Client: Which surface of the target, an Asgard group lipoate--protein ligase, does this antibody Fv cover?

Target: MGSAELKVPDGKLVEATVKISQGKIKEIRITGDFYMHPEEQIEKLEKALIGVPVEKVNEAITKFFKKKQITLVGVRPEDFAKVILMASRK

Starting design: VH: EVQLVQSGAEVKKPGESLKISCKGSGYDFTNYFMGWVRQMPGEGLEWLGIIEPFFGHAKYSPSFQGQVTISVDKSINTAYLHWSSLKASDTAMYFCARFPRGGGSYPGGENNDPPWGQGTLVTVSS VL: EIQMTQSPSTLSASVGDRVTITCRASQSFYDAVAWYQQKPGKAPKLLIYKTTFLASGVPSRFSASGSGTEFTLTISGLQPDDFATYYCQQYSFRRWAFGQGTKVEIK

Computed backbone of the complex, before any changes:
């Protein structure tokens, strides 16, 4: 189980905690002081990442945000991918 | 409905241990932080710390680091505040409150109804 | 750690008065400030979130503004139910800071 945080330049803090099993995300929590609306989308993002191979995290995150009307302030979708990959290496 | 129900008032002596609880209901317990706030008699609100309930990772105010332990039992939707050795200066009202994980805007998330527990009065006297 | 300094500590006012409470942050870390009302023996009640937005059910006589390090709560036309203690709070994932409170008392 690994954890990492990322302070986005001119942005907000995002933190991820992950548990990896057989190269895939088994459990994940994304936290921070960024803003996401609708709020429940953070839980849905986490659920969408369960079972995703670590090397496919960027792709999965891009796909998650592409089709949705989500307001995201203080971080970008790629910042989530970055902090998750950082957490997966710990 | 969202509710946070705290354990009852406690009267203790210095040096005794104590664990108080905050049980959440009406929501997905692991989807929110749980925070603890202290209010000493006649004084203001002081943040003690928060816990992310899914992994059980707690963060503490620097003023309270090492003085209390925050924990959860997510199987019964309950957060705890624990002292191993109480001091008279621990006499206070203690509140739990839930906070959004990714809504760094305000407690209670977008519904504008941040639930607070009713408070637990802890009295520590010799 | 962010510190919030609230003034005044006590404010005496009459029903119908306009009162203003000021809160200053030690640094401009995040512009999300909340304001709470608390009556003795009760949990705090949220009044304002995201610096300026009224919480559900809060009367329009409450308003707030601010940016950077300075934030205000204003009560226009004070009512008997408004005699209470008010707290500002700046919050982030790991940094919650309350002001020390302003007690609004009957003159």

Consultant: It covers a sheet face, the adjoining loops and the start of a helix. All structures and binding effects here are computed, not measured. Numbering is sequential along each chain; H: and L: mark the antibody's heavy and light chains, and target residues have no prefix.

Client: What does H:F55L/H:G104T do?

Consultant: Predicted binding is much weaker, with no reliable placement on the target. In the template, the best design so far, H:Phe55 in CDR-H2 lies against Met1, Thr17, Glu27 and Arg29, while H:Gly104 in CDR-H3 makes a backbone hydrogen bond with Phe34. Losing the ring or crowding that backbone could be responsible.

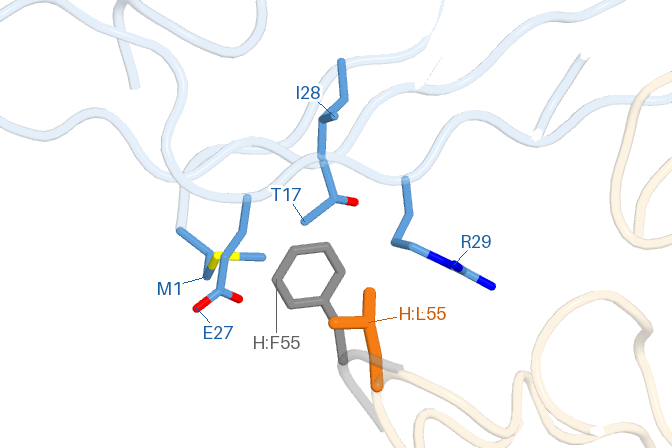
H:F55L near Met1, Thr17, Glu27 and Arg29, with the old side chain gray, the new one orange and target residues blue. These views use one predicted model apiece and draw its polar contacts as dashes; some don't hold up in repeat predictions, and the text doesn't count them.

Client: And H:R101K/L:S92N?

Consultant: This variant is predicted to bind worse, and its position is uncertain. H:Arg101 bridges to Glu46 and hydrogen-bonds to the backbone of Ile30 and Gly32; L:Ser92 in CDR-L3 touches Asp33. Lysine keeps the charge but lacks arginine's flat end, which may matter, though either change could be the cause.

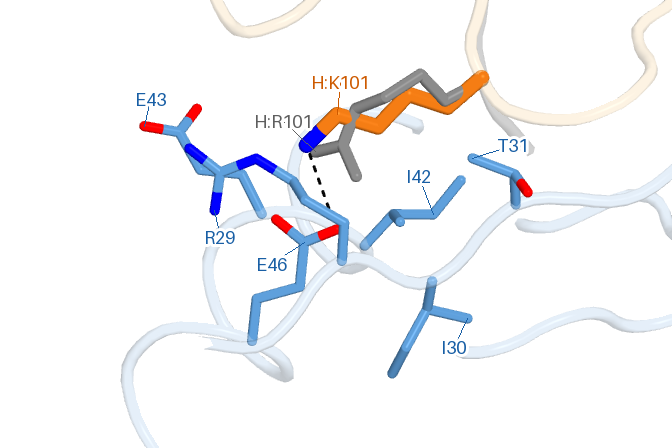
H:R101K beside Arg29, Ile30, Thr31 and Glu46.

Client: How about H:T30S/H:R101M?

Consultant: It comes out far behind in the prediction, again without a dependable binding position. H:Thr30 in CDR-H1 only grazes Arg29, so I suspect methionine, which offers neither arginine's polar contacts nor a flat group against Thr31.

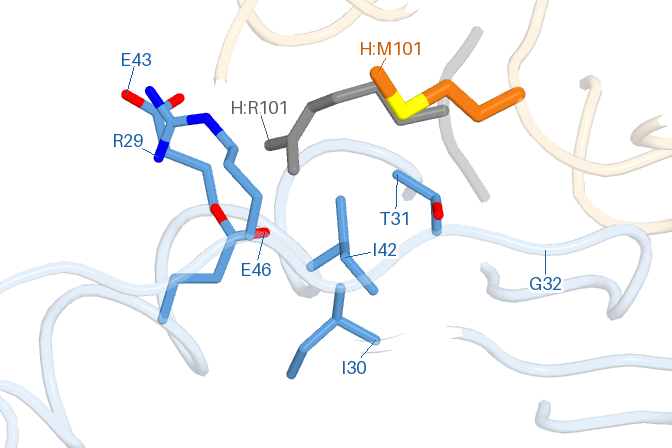
H:R101M laid onto the earlier design's pose, near Arg29, Thr31 and Glu46.

Client: What about H:G102L?

Consultant: That change is expected to help, and it enters the template. Glycine hardly reaches Gly32 and Phe34, whereas leucine nestles against Thr31, Phe34 and Ile42, probably filling a hydrophobic hollow between sheet and helix.

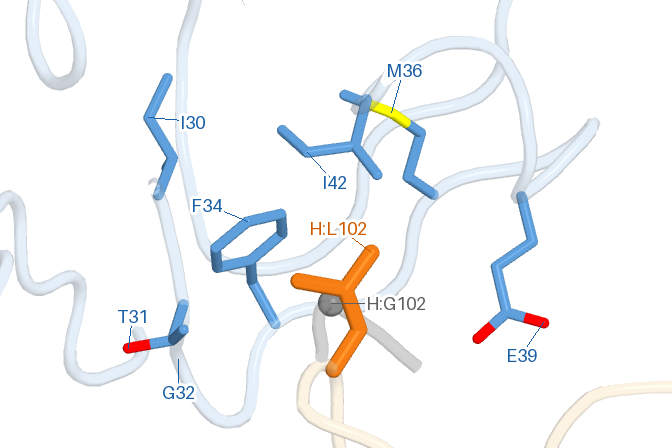
H:G102L among Thr31, Phe34 and Ile42.

Client: And H:G103A/L:F93H?

Consultant: Predicted binding is stronger, so both carry forward. H:Ala103 keeps its backbone bond with Gly32 and now touches Asp33. L:His93 covers the same patch as phenylalanine, adding hydrogen bonds to Glu15 and, through its backbone, Asp33. A polar ring plausibly suits these acidic neighbors, although alanine may contribute too.

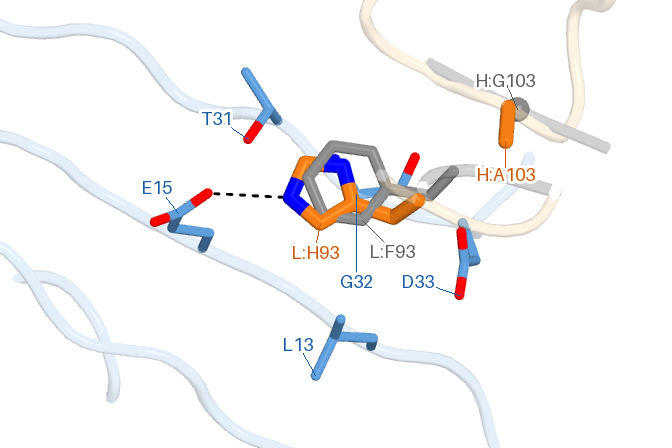
L:F93H and H:G103A near Leu13, Glu15, Gly32 and Asp33.

Client: What happens with H:R101H/H:G104A?

Consultant: The variant is predicted to bind far worse. H:His101 holds on to Thr31 and Gly32 but loses the Glu46 salt bridge. H:Ala104 gives up glycine's backbone bonds with Asp33 and Phe34, suggesting that even a methyl group disturbs this stretch of loop.

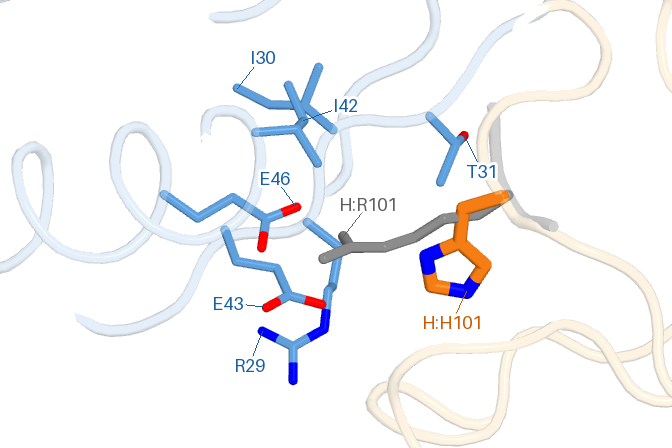
H:R101H near Arg29, Thr31 and Glu46.

Client: And L:R94K?

Consultant: It comes out ahead in the prediction and is kept. Arginine bridges to Glu5 and Glu15, lysine here only to Glu15. A positive charge still faces the acidic patch, but the contacts don't explain the gain.

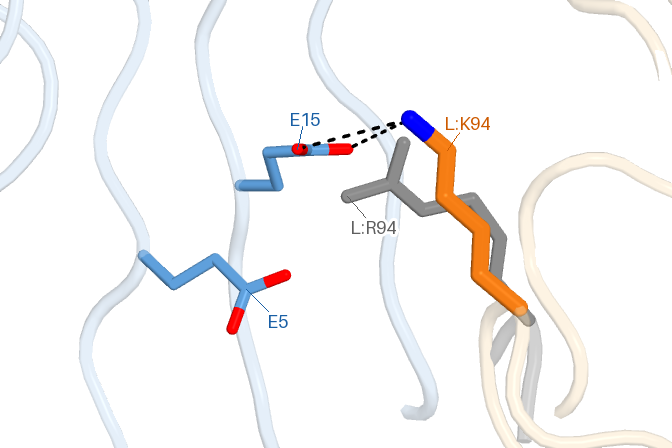
L:R94K beside Glu5 and Glu15.

Client: What does L:S92L do?

Consultant: Predicted binding is about the same, so serine stays. Either residue merely brushes Asp33, apparently leaving leucine little to bury itself against.

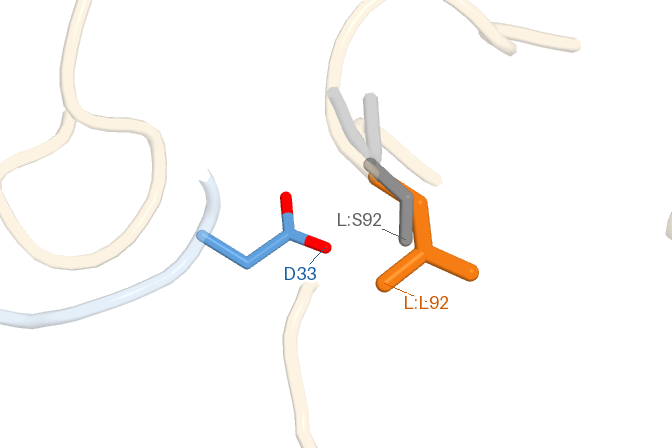
L:S92L beside Asp33.

Client: How about H:Y106G/H:P114I/L:Y30D?

Consultant: This variant is predicted to bind better and becomes the template. In CDR-L1, L:Tyr30 rests on Lys7, Lys12 and Asp33 and bonds to the backbone of Gly11 and Leu13. Aspartate trades all that for a salt bridge with Lys12, despite the like charge of Asp33 nearby. Neither heavy-chain position touches the target steadily, but they may reshape CDR-H3, where H:Glu110 gains a hydrogen bond to His37. The credit can't be divided.

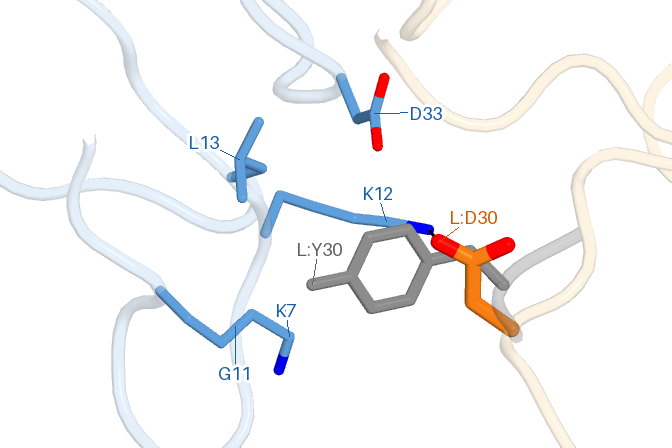
L:Y30D near Lys7, Lys12 and Asp33.

Client: And H:H57K?

Consultant: The prediction is essentially unchanged, and the template stays as it is. Histidine in CDR-H2 skims Met1 and Thr17; lysine hydrogen-bonds to Ser3 and bridges to Glu15. The cost of stripping water from these groups may cancel the benefit.

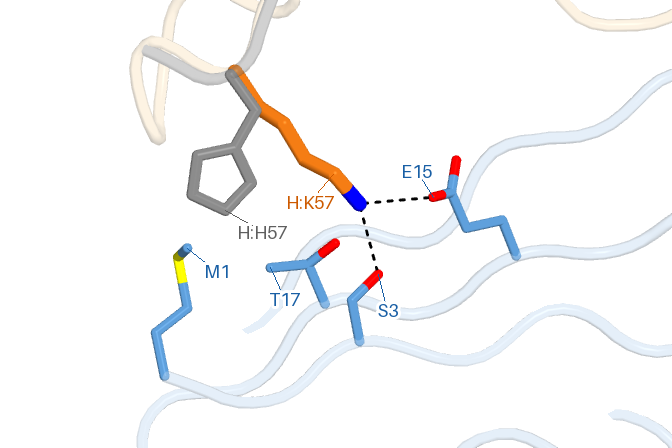
H:H57K near Met1, Ser3, Glu15 and Thr17.

Client: What about H:F55L/L:K94Q?

Consultant: Together they are expected to hurt. H:Leu55 retains most of the ring's neighbors but loses Ile28. L:Gln94 hydrogen-bonds to Thr31 and forfeits the salt bridges lysine makes with Glu5 and Glu15 in this template. Both losses may count, despite new bridges from H:Glu52 to Arg29 and H:Lys59 to Glu5.

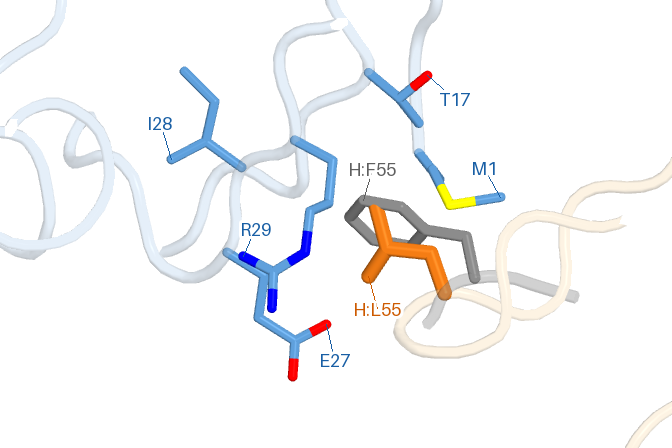
H:F55L near Thr17, Glu27, Ile28 and Arg29.

Client: And H:H57K/H:P100S/H:R101Y/L:F53N?

Consultant: Predicted binding is stronger, and all four join the template. H:Tyr101 loses the Glu46 bridge and the Ile30 bond but keeps arginine's contacts with Arg29, Thr31 and Gly32. A large, flat, neutral side chain may fit here without repelling Arg29, which now hydrogen-bonds with H:Thr30 and H:Asn31. H:Lys57, which makes no clear difference alone, engages Met1, Ser3, Glu15 and Thr17. H:Ser100 just reaches Glu39, and L:Asn53 has no lasting contact. Tyrosine's own share is unknown.

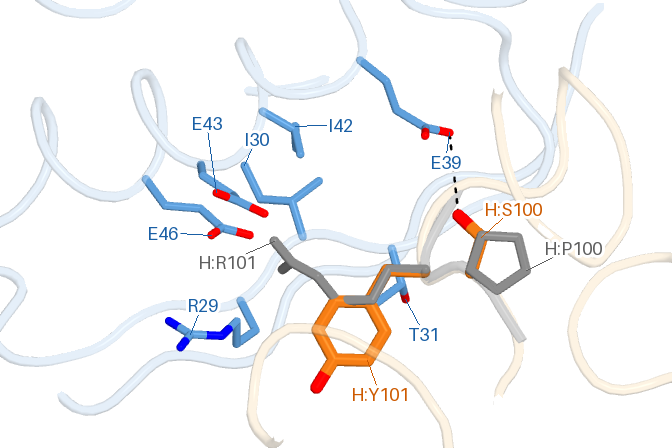
H:R101Y and H:P100S near Arg29, Thr31, Glu39 and Glu46.

Client: What does H:N31L/H:F33I/H:L102M do?

Consultant: It falls far behind in the prediction and finds no trustworthy placement. The changes remove H:Asn31's hydrogen bonds to Arg29 and Glu43, H:Phe33's ring against Thr31, and H:Leu102's branched shape in the hollow. Any of these could matter.

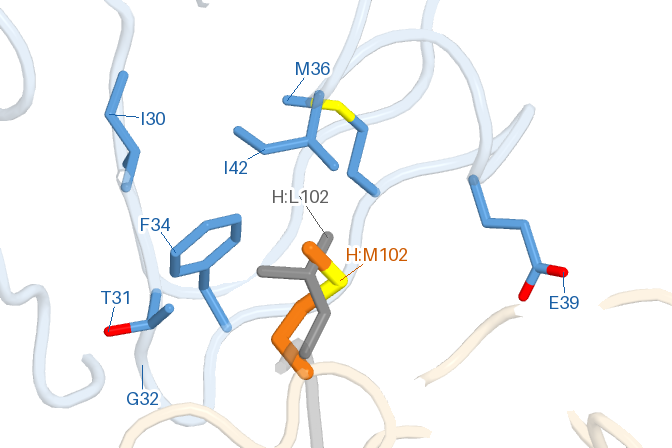
H:L102M among Thr31, Phe34, Glu39 and Ile42.

Client: And H:F55T?

Consultant: That variant is predicted to bind worse. Phenylalanine spans Met1, Thr17, Val18 and Glu27 through Arg29, while threonine reaches only Thr17. H:Lys57 also loses its bonds to Ser3 and Glu15. This shelf on the sheet seems to need a broad side chain, consistent with both leucine variants.

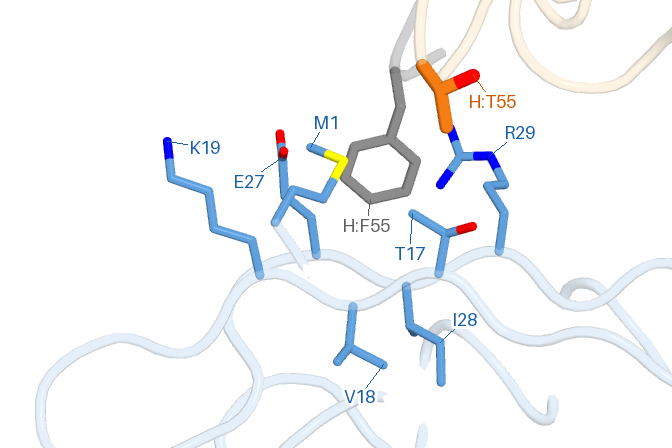
H:F55T near Met1, Thr17, Val18, Glu27 and Arg29.

Client: How about H:F54Q/H:L102Y/H:G104S/L:R95Q?

Consultant: Predicted binding is weaker, so none is kept. H:Gln54 gains hydrogen bonds to Ile28 and Arg29 but loses the ring's contact with Glu27. H:Tyr102 keeps leucine's neighbors and bonds to the Ile30 backbone. H:Ser104 exchanges the Phe34 backbone bond for contacts with Asp33 and Tyr35, and position L:95 stays clear of the target. The new hydrogen bonds apparently don't repay the losses, but no single cause is isolated.

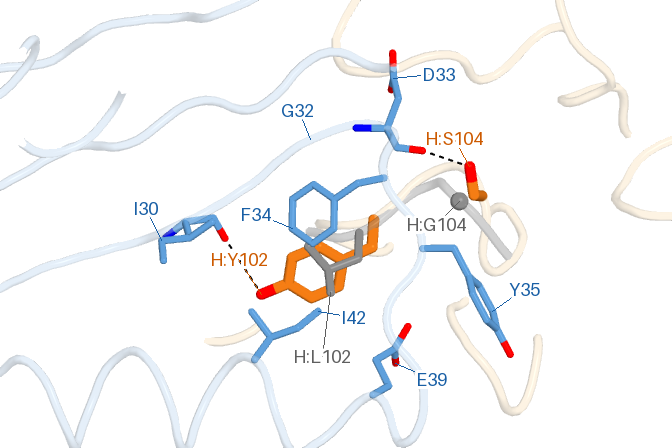
H:L102Y and H:G104S near Ile30, Asp33, Phe34 and Tyr35.

Client: Which design is best overall?

Consultant: The template formed by H:H57K/H:P100S/H:R101Y/L:F53N, with the changes kept before it. It is predicted to bind far better than the start, through a confidently modelled interface.

Final design: VH: EVQLVQSGAEVKKPGESLKISCKGSGYDFTNYFMGWVRQMPGEGLEWLGIIEPFFGKAKYSPSFQGQVTISVDKSINTAYLHWSSLKASDTAMYFCARFSYLAGSGPGGENNDIPWGQGTLVTVSS VL: EIQMTQSPSTLSASVGDRVTITCRASQSFDDAVAWYQQKPGKAPKLLIYKTTNLASGVPSRFSASGSGTEFTLTISGLQPDDFATYYCQQYSHKRWAFGQGTKVEIK

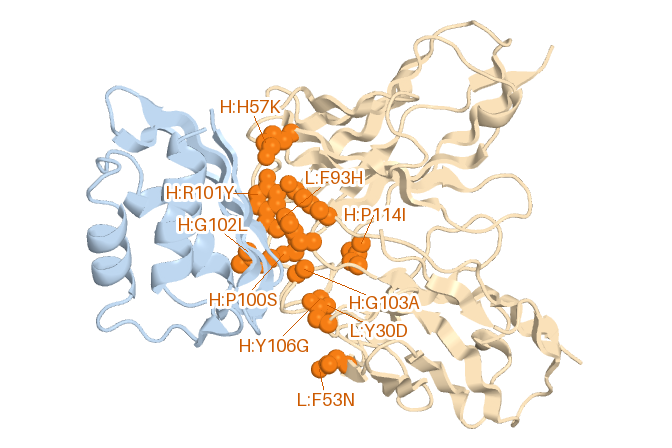
The whole final complex, with the target pale blue, the binder pale orange and side chains that differ from the start as orange spheres.

Client: So what does this target want from a binder?

Consultant: The predictions favor a broad aromatic at H:55 on the shelf around Thr17, and leucine at H:102 against Phe34 and Ile42. Those have support from single changes, as does lysine over arginine at L:94, facing Glu15.

From combined changes, they favor a large, flat side chain at H:101 over Arg29 and Thr31, and small residues at H:103 and H:104 pairing backbones with Gly32 and Phe34. They also point to a polar ring at L:93, an acid at L:30 near Lys12, hydrogen-bonding residues at H:30 and H:31 for Arg29, and retained rings at H:33 and H:54.

They argue against shrinking H:55 and, less directly, against replacing H:Gly104, neutralizing L:94, or putting lysine, methionine or histidine at H:101. Extra bulk at L:92 brings no predicted gain.